Substitutions in a nanobody directed at an AbiEi family antitoxin

The target is a type IV toxin-antitoxin system AbiEi family antitoxin from Microbacterium, with the sequence: MADIELMRFIERAPLRTVRWEDVAAHVPNAARTLARLADMGALTRIARGVYIAPPEGADGRTWKPPLEAAALALGTARYGQRRVVLAGIGAARHWGAIPRALANTTLAVAVRGRQPVTLETGGTVTFVHRNLEQLDATLEPTVLGEALVATPAQTIFDLTRRHNGVIPERDTDEAVRNLMSRITKEELADIALRAQRVPAAVTRILNQRALDG

The starting nanobody, numbered sequentially along its chain, is: EVQLVESGGGLVQPGGSLTLSCAASGFTLSTLVVAWYRQAPGKKRELVAGIFDDGSTTYMDSVKGRFTISRDNAKNSVYLQMNSLRAEDTAVYYCATTLNPRRVSLRLSARDLWGQGTLVTVSS

A model of the two together, with the target as the first chain:
């Protein structure tokens, strides 16, 4: 397979992302070939053996994906399409609830015990185990393609239930406030109704919205 | 205009089998997540089985190996094959979906689309 055909294969892969193992069936020295293409600026390496084809012909040596898109790309390459959901503070970023880049993001996965990954393009991806079929998520556009993101209501519920010690509480509070404009009280109540334990903050929000509404 | 219609419920003896059908009209099911729920008297409605847009399936623990969910896109329908039925399977069975092909979740609520339900009674 010539380099041009390989680049087309990568550009058509989920989130424009491949692991070297995905390429090994198409070229004899996949790991070396991908590393050479990255050195030439045709690809961006985000982790060992994981490469993104930059959008719109950007130089892969200088272009960096947004952390949330890179996390989804890594997770999708590792676990498959529909097997990862951008969640927590990462979902809040996607929905515009935090208007600045963060050093950490969260990816919900169906497997347990996955260690955080510090990406070569910067930032850290934290994996949390979730029952993905019960998580309220929607397909959302990213710079790399479509991926699953927790809905605004699911994100509010998740952020109020638990705090990531790496993310300042002020950022979590800001995210929750900004997400409130994207939801109905019925959406939040639906998620709370199915939860075994409802955070006190969610209960207060639902009571306050009933009085306001 | 848009609706889901369940059929195939009835009275069956323990150990028996039934096939439930869920037919969609006014919209296409093939790109949507579809779930079967059931509700026994005095109990909360619970997820029984689901099928995703990519054909993958999931089941509650108590029905694994006995129930099979499947999709027939040509008939715009989803089926629940129920084998080895037990008294505790007695319930009204509902199929449900969101009309939003971007939602990939079996977590459905009153604001999603539900059928009218079909009664399954397992009794000797």

Every structure and every effect on binding described here is a computational prediction, not a measurement.

The first variant changes Arg102 to Tyr in the binder's CDR3 loop. The arginine hydrogen-bonds with target Thr138 and Leu139 and forms a salt bridge with Glu140. Computed binding goes down, so the starting design remains the template, the best design so far. The variant cannot be placed reliably on the target, suggesting that arginine helps anchor the loop.

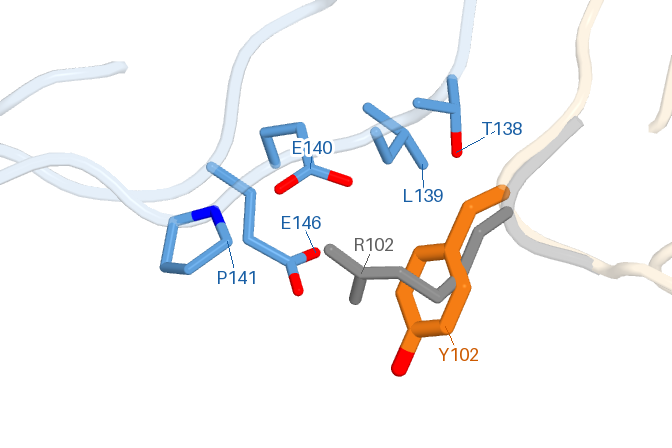
Arg102 to Tyr is overlaid on the earlier pose near target Thr138, Leu139 and Glu140, with the old side chain gray, the new one orange and target residues blue. In every panel, a dashed line is a polar contact in that particular model; the text follows the consensus of the predictions, so the two can differ.

Also in CDR3, Leu106 to Val shortens a residue that lies against target Glu133 and shares a backbone hydrogen bond with it. Predicted binding is improved, and this variant becomes the template. Valine still touches Glu133 without that bond, while binder Ser105 gains contact with target Asp136 and binder Arg111 loosens from target Glu187. The smaller, branched residue may let the loop settle differently.

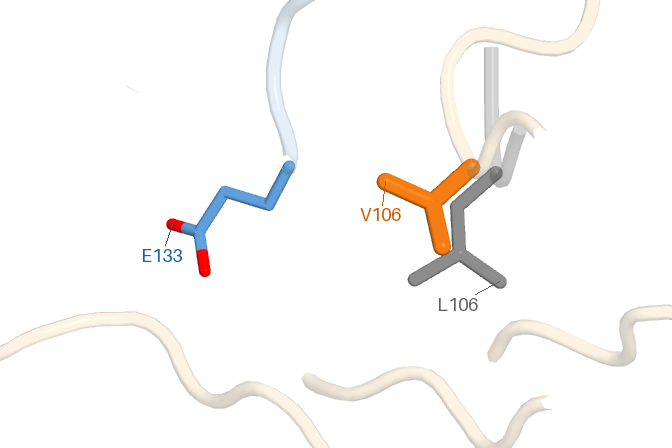
Leu106 to Val is shown beside target Glu133.

In CDR2, Asp54 to Thr replaces a residue that only grazes target Arg82. The substitution is expected to enhance affinity and is carried forward. Threonine rests against Arg82, so either closer packing or removal of the negative charge could be responsible.

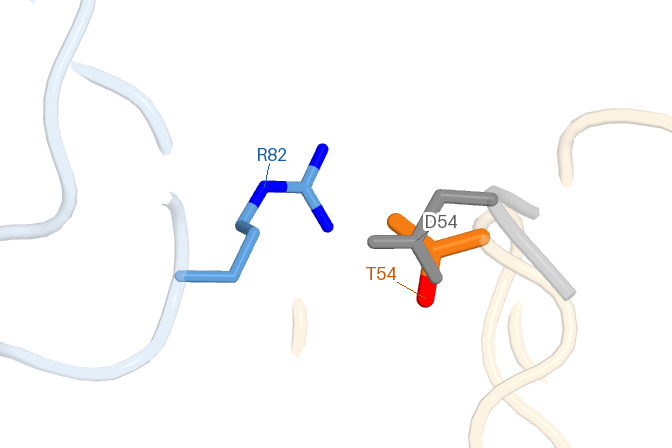
Asp54 to Thr is shown beside target Arg82.

Arg102 to Leu puts an aliphatic side chain where the template's arginine hydrogen-bonds with target Thr138 and Leu139. The variant scores far below the template and is dropped. Its placement is uncertain, but leucine's side chain cannot reproduce arginine's hydrogen bond to the Leu139 backbone, which may contribute.

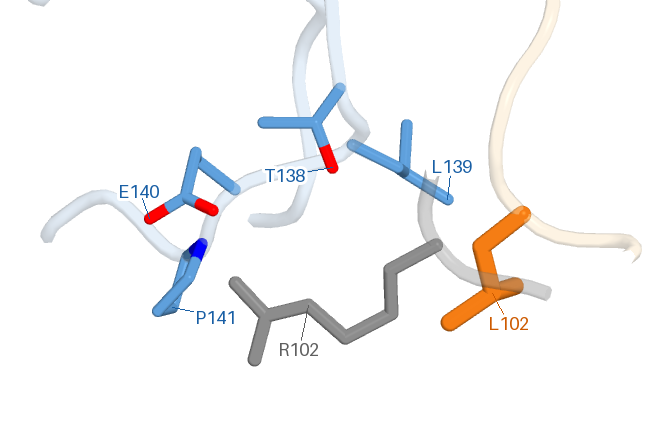
Arg102 to Leu appears with target Thr138, Leu139, Glu140 and Pro141.

Arg107 to Tyr alters a CDR3 residue that sits against target Arg194, close to its like charge. Computed binding goes up, and tyrosine enters the template. It hydrogen-bonds to the backbone of target Gln134 and lies across Gln134, Leu135, Asp136 and Arg194, while binder Ser56 gains a hydrogen bond to target Glu133. Relief of repulsion and broader packing probably both help.

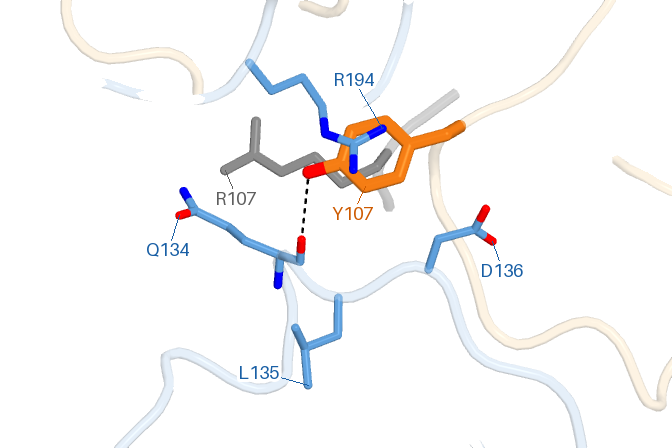
Arg107 to Tyr is drawn with target Gln134, Leu135, Asp136 and Arg194.

Phe52 to Ala removes a CDR2 ring that rests on target Glu133. Predicted binding is greatly reduced, and phenylalanine stays. Alanine makes no lasting contact, and hydrogen bonds from binder Ser105 to target Asp136 and from binder Tyr107 to target Gln134 disappear. The ring may therefore also support the position of CDR3.

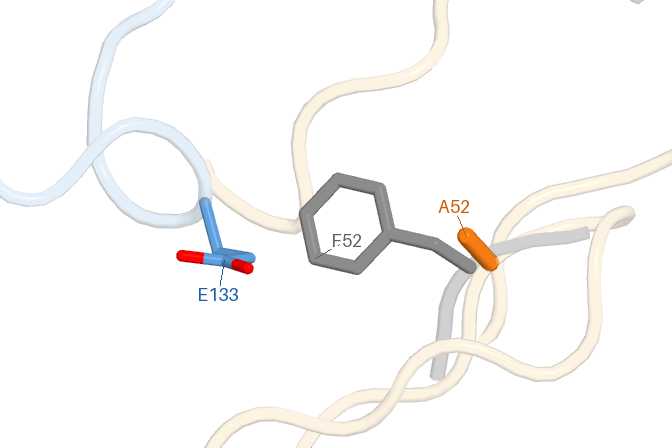
Phe52 to Ala is shown beside target Glu133.

In CDR3, Arg103 to Lys keeps the charge of a residue that forms a salt bridge with target Asp136. Computed binding drops steeply, so the template is retained. Lysine loses the bridge and merely brushes target Ala137 and Thr138. Positive charge alone seems insufficient without arginine's reach and flat, hydrogen-bonding guanidinium group.

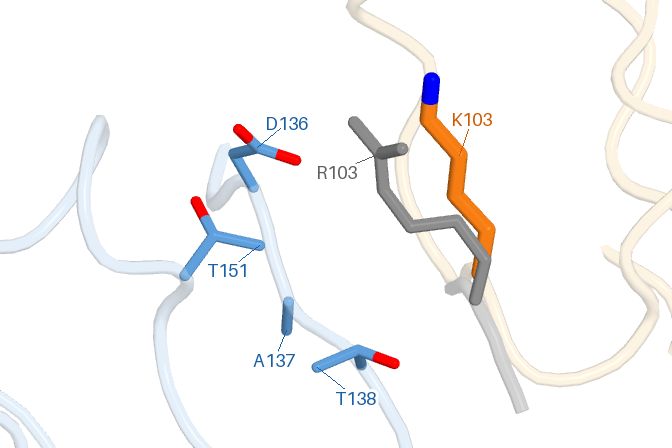
Arg103 to Lys appears with target Asp136, Ala137, Thr138 and Thr151.

Phe52 to Tyr adds a hydroxyl to the binder ring that contacts target Glu133. This is expected to reduce affinity greatly and is not kept. Tyrosine scarcely meets Glu133, binder Ser56 loses its hold on that residue, and binder Thr54 parts from target Arg82. The hydroxyl appears to be hard to accommodate without displacing CDR2.

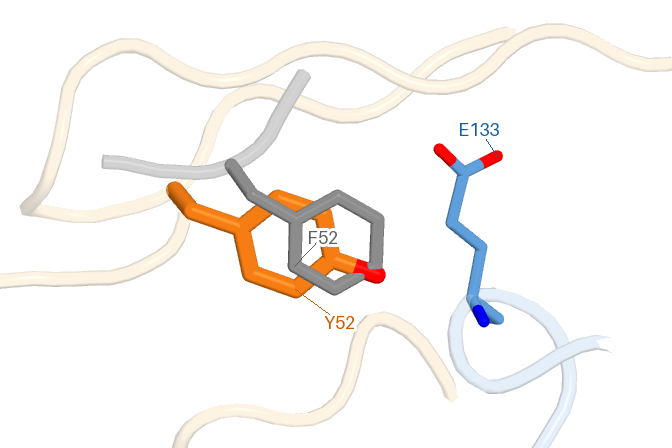
Phe52 to Tyr is shown beside target Glu133.

Phe52 to Thr exchanges the same ring, with its Glu133 contact, for a small polar side chain. The variant falls far below the template and is discarded. Threonine has no consistent partner. Binder Thr58, Ser105 and Tyr107 gain contacts with target Glu133, but Ser56 loses its own, and binder Arg102 loses its bond to target Thr138. The rearrangement apparently cannot make up for the phenyl ring.

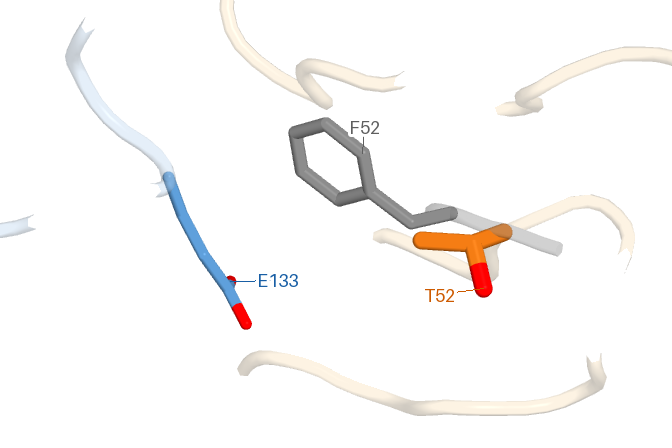
Phe52 to Thr is shown beside target Glu133.

Val104 to Ile enlarges a CDR3 residue that pairs its backbone with target Ala137 and touches Leu148. Predicted binding is essentially unchanged, and valine is retained. Isoleucine keeps both interactions and also reaches target Arg82 and Leu139. Either branched hydrophobic residue seems adequate against this strand, with no evident benefit from the extra contact.

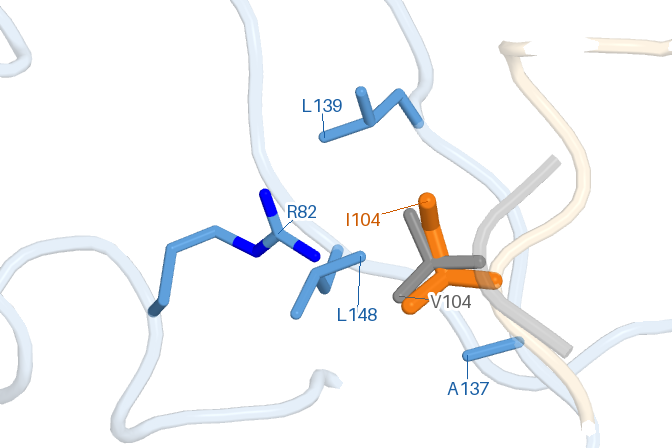
Val104 to Ile is drawn with target Arg82, Ala137, Leu139 and Leu148.

Arg102 to Phe replaces an arginine that, in the current template, bonds through its backbone to target Thr138 and Leu139 and forms a salt bridge with Glu146. Computed binding goes down sharply, and arginine stays. No dependable binding arrangement emerges. Taken with tyrosine and leucine, this suggests that a strand near Glu140 and Glu146 favors a long, positively charged hydrogen-bond donor.

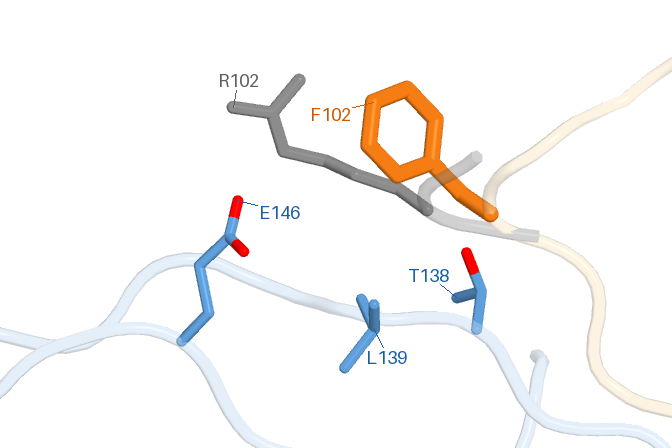
Arg102 to Phe appears with target Thr138, Leu139 and Glu146.

Thr54 to Asp restores the starting residue where threonine leans on target Arg82. Predicted binding is much reduced, so threonine remains. Aspartate hardly touches Arg82, and binder Ser56 loses its contacts with target Glu133. Despite the nearby arginine, a negative charge may be unfavorable next to binder Asp53, in a loop that also faces Glu133.

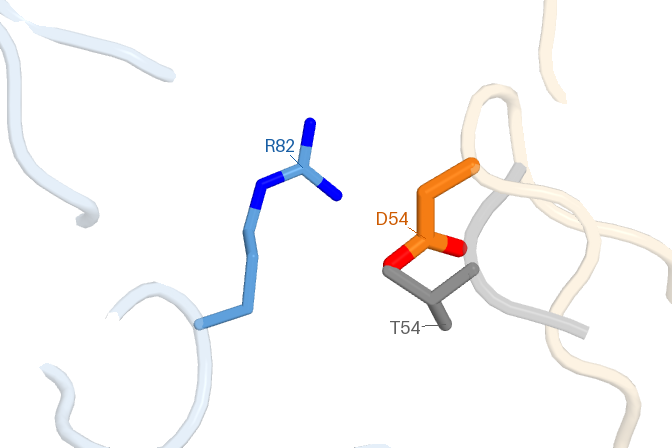
Thr54 to Asp is shown beside target Arg82.

Arg111 to Met removes the charge from a CDR3 residue that now only skims target Glu187. The variant scores above the template and replaces it. Methionine has no persistent target contact, but binder Ser109 now meets target Glu187 and hydrogen-bonds with Asp190. The benefit is probably indirect, through better seating of the loop against this helix.

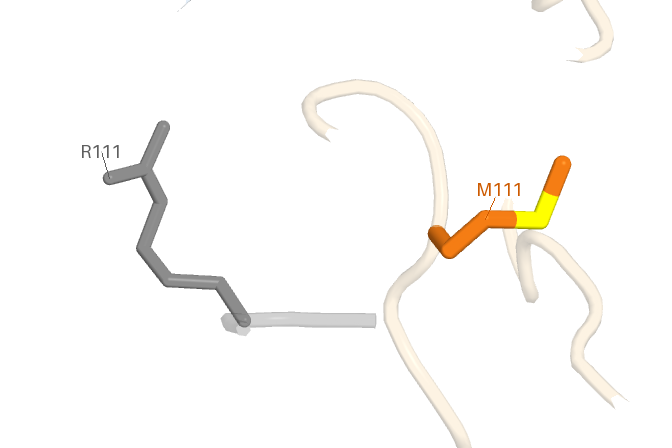
Arg111 to Met is shown with the earlier binder overlaid on the new pose and no target residue near enough to draw.

Thr54 to Pro puts a rigid residue at the CDR2 position that touches target Arg82. Computed binding holds about level, and the template keeps threonine. Proline makes no sustained target contact, which suggests that threonine's advantage comes more from the absence of aspartate than from touching Arg82.

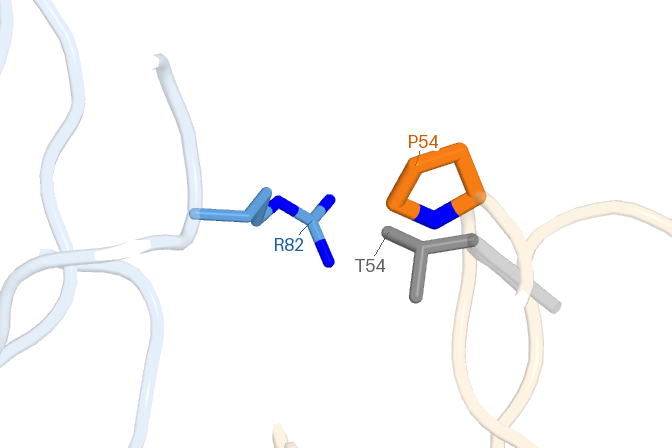
Thr54 to Pro is shown beside target Arg82.

Tyr107 to Phe removes the hydroxyl from a binder residue that hydrogen-bonds to target Gln134 and also contacts Asp136, Asp190, Ile191 and Arg194. Expected affinity is about the same, and tyrosine stays. Phenylalanine loses the bond but preserves the packing and adds target Leu135, so the ring probably matters more than the hydroxyl.

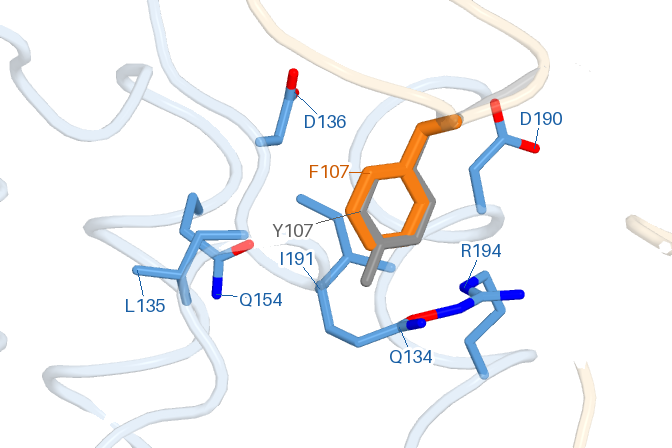
Tyr107 to Phe is drawn with target residues including Gln134, Asp136, Asp190, Ile191 and Arg194.

In CDR2, Ser56 to Asn lengthens a residue that touches and hydrogen-bonds to target Glu133. The variant scores roughly level with the template, which is retained. Asparagine makes the same contacts, suggesting that either small polar side chain can serve this carboxylate.

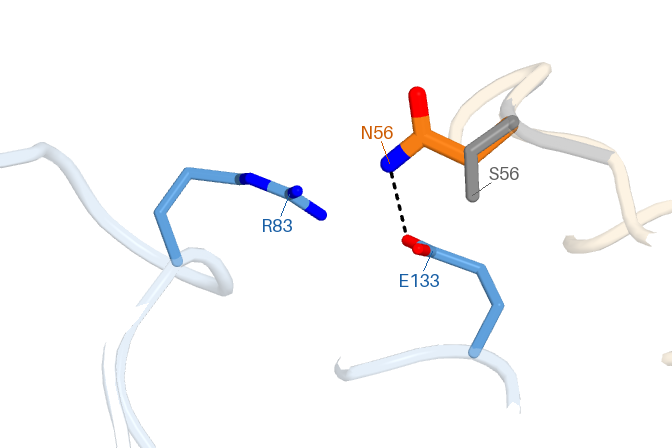
Ser56 to Asn appears with target Arg83 and Glu133.

The best design overall combines Asp54 to Thr, Leu106 to Val, Arg107 to Tyr and Arg111 to Met. Its predicted binding is far better than that of the starting nanobody, and its interface is modelled with confidence. Its sequence is: EVQLVESGGGLVQPGGSLTLSCAASGFTLSTLVVAWYRQAPGKKRELVAGIFDTGSTTYMDSVKGRFTISRDNAKNSVYLQMNSLRAEDTAVYYCATTLNPRRVSVYLSAMDLWGQGTLVTVSS

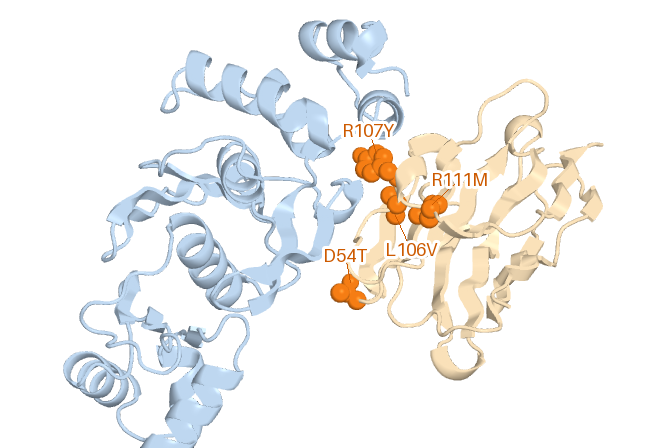
The final complex shows the target in pale blue and the binder in pale orange, with side chains that differ from the start as orange spheres.

The predictions favor a binder whose CDR3 pairs with the target strand from Ala137 to Leu139 and complements the surrounding acidic residues. This calls for arginine at binder position 102, near target Glu140 and Glu146, arginine at 103 against target Asp136, and valine or isoleucine at 104 against target Leu148. Valine is preferred to leucine at 106, and an aromatic ring at 107 spans target Gln134 and the helix bearing Arg194. Methionine is preferred to arginine at 111, apparently helping binder Ser109 reach target Asp190. In CDR2, phenylalanine at 52 and serine or asparagine at 56 engage target Glu133, while Asp53 pairs with target Arg82. The predictions disfavor aromatic or aliphatic replacements at 102, lysine at 103, a positive charge at 107, aspartate at 54, and either a small side chain or a ring hydroxyl at 52.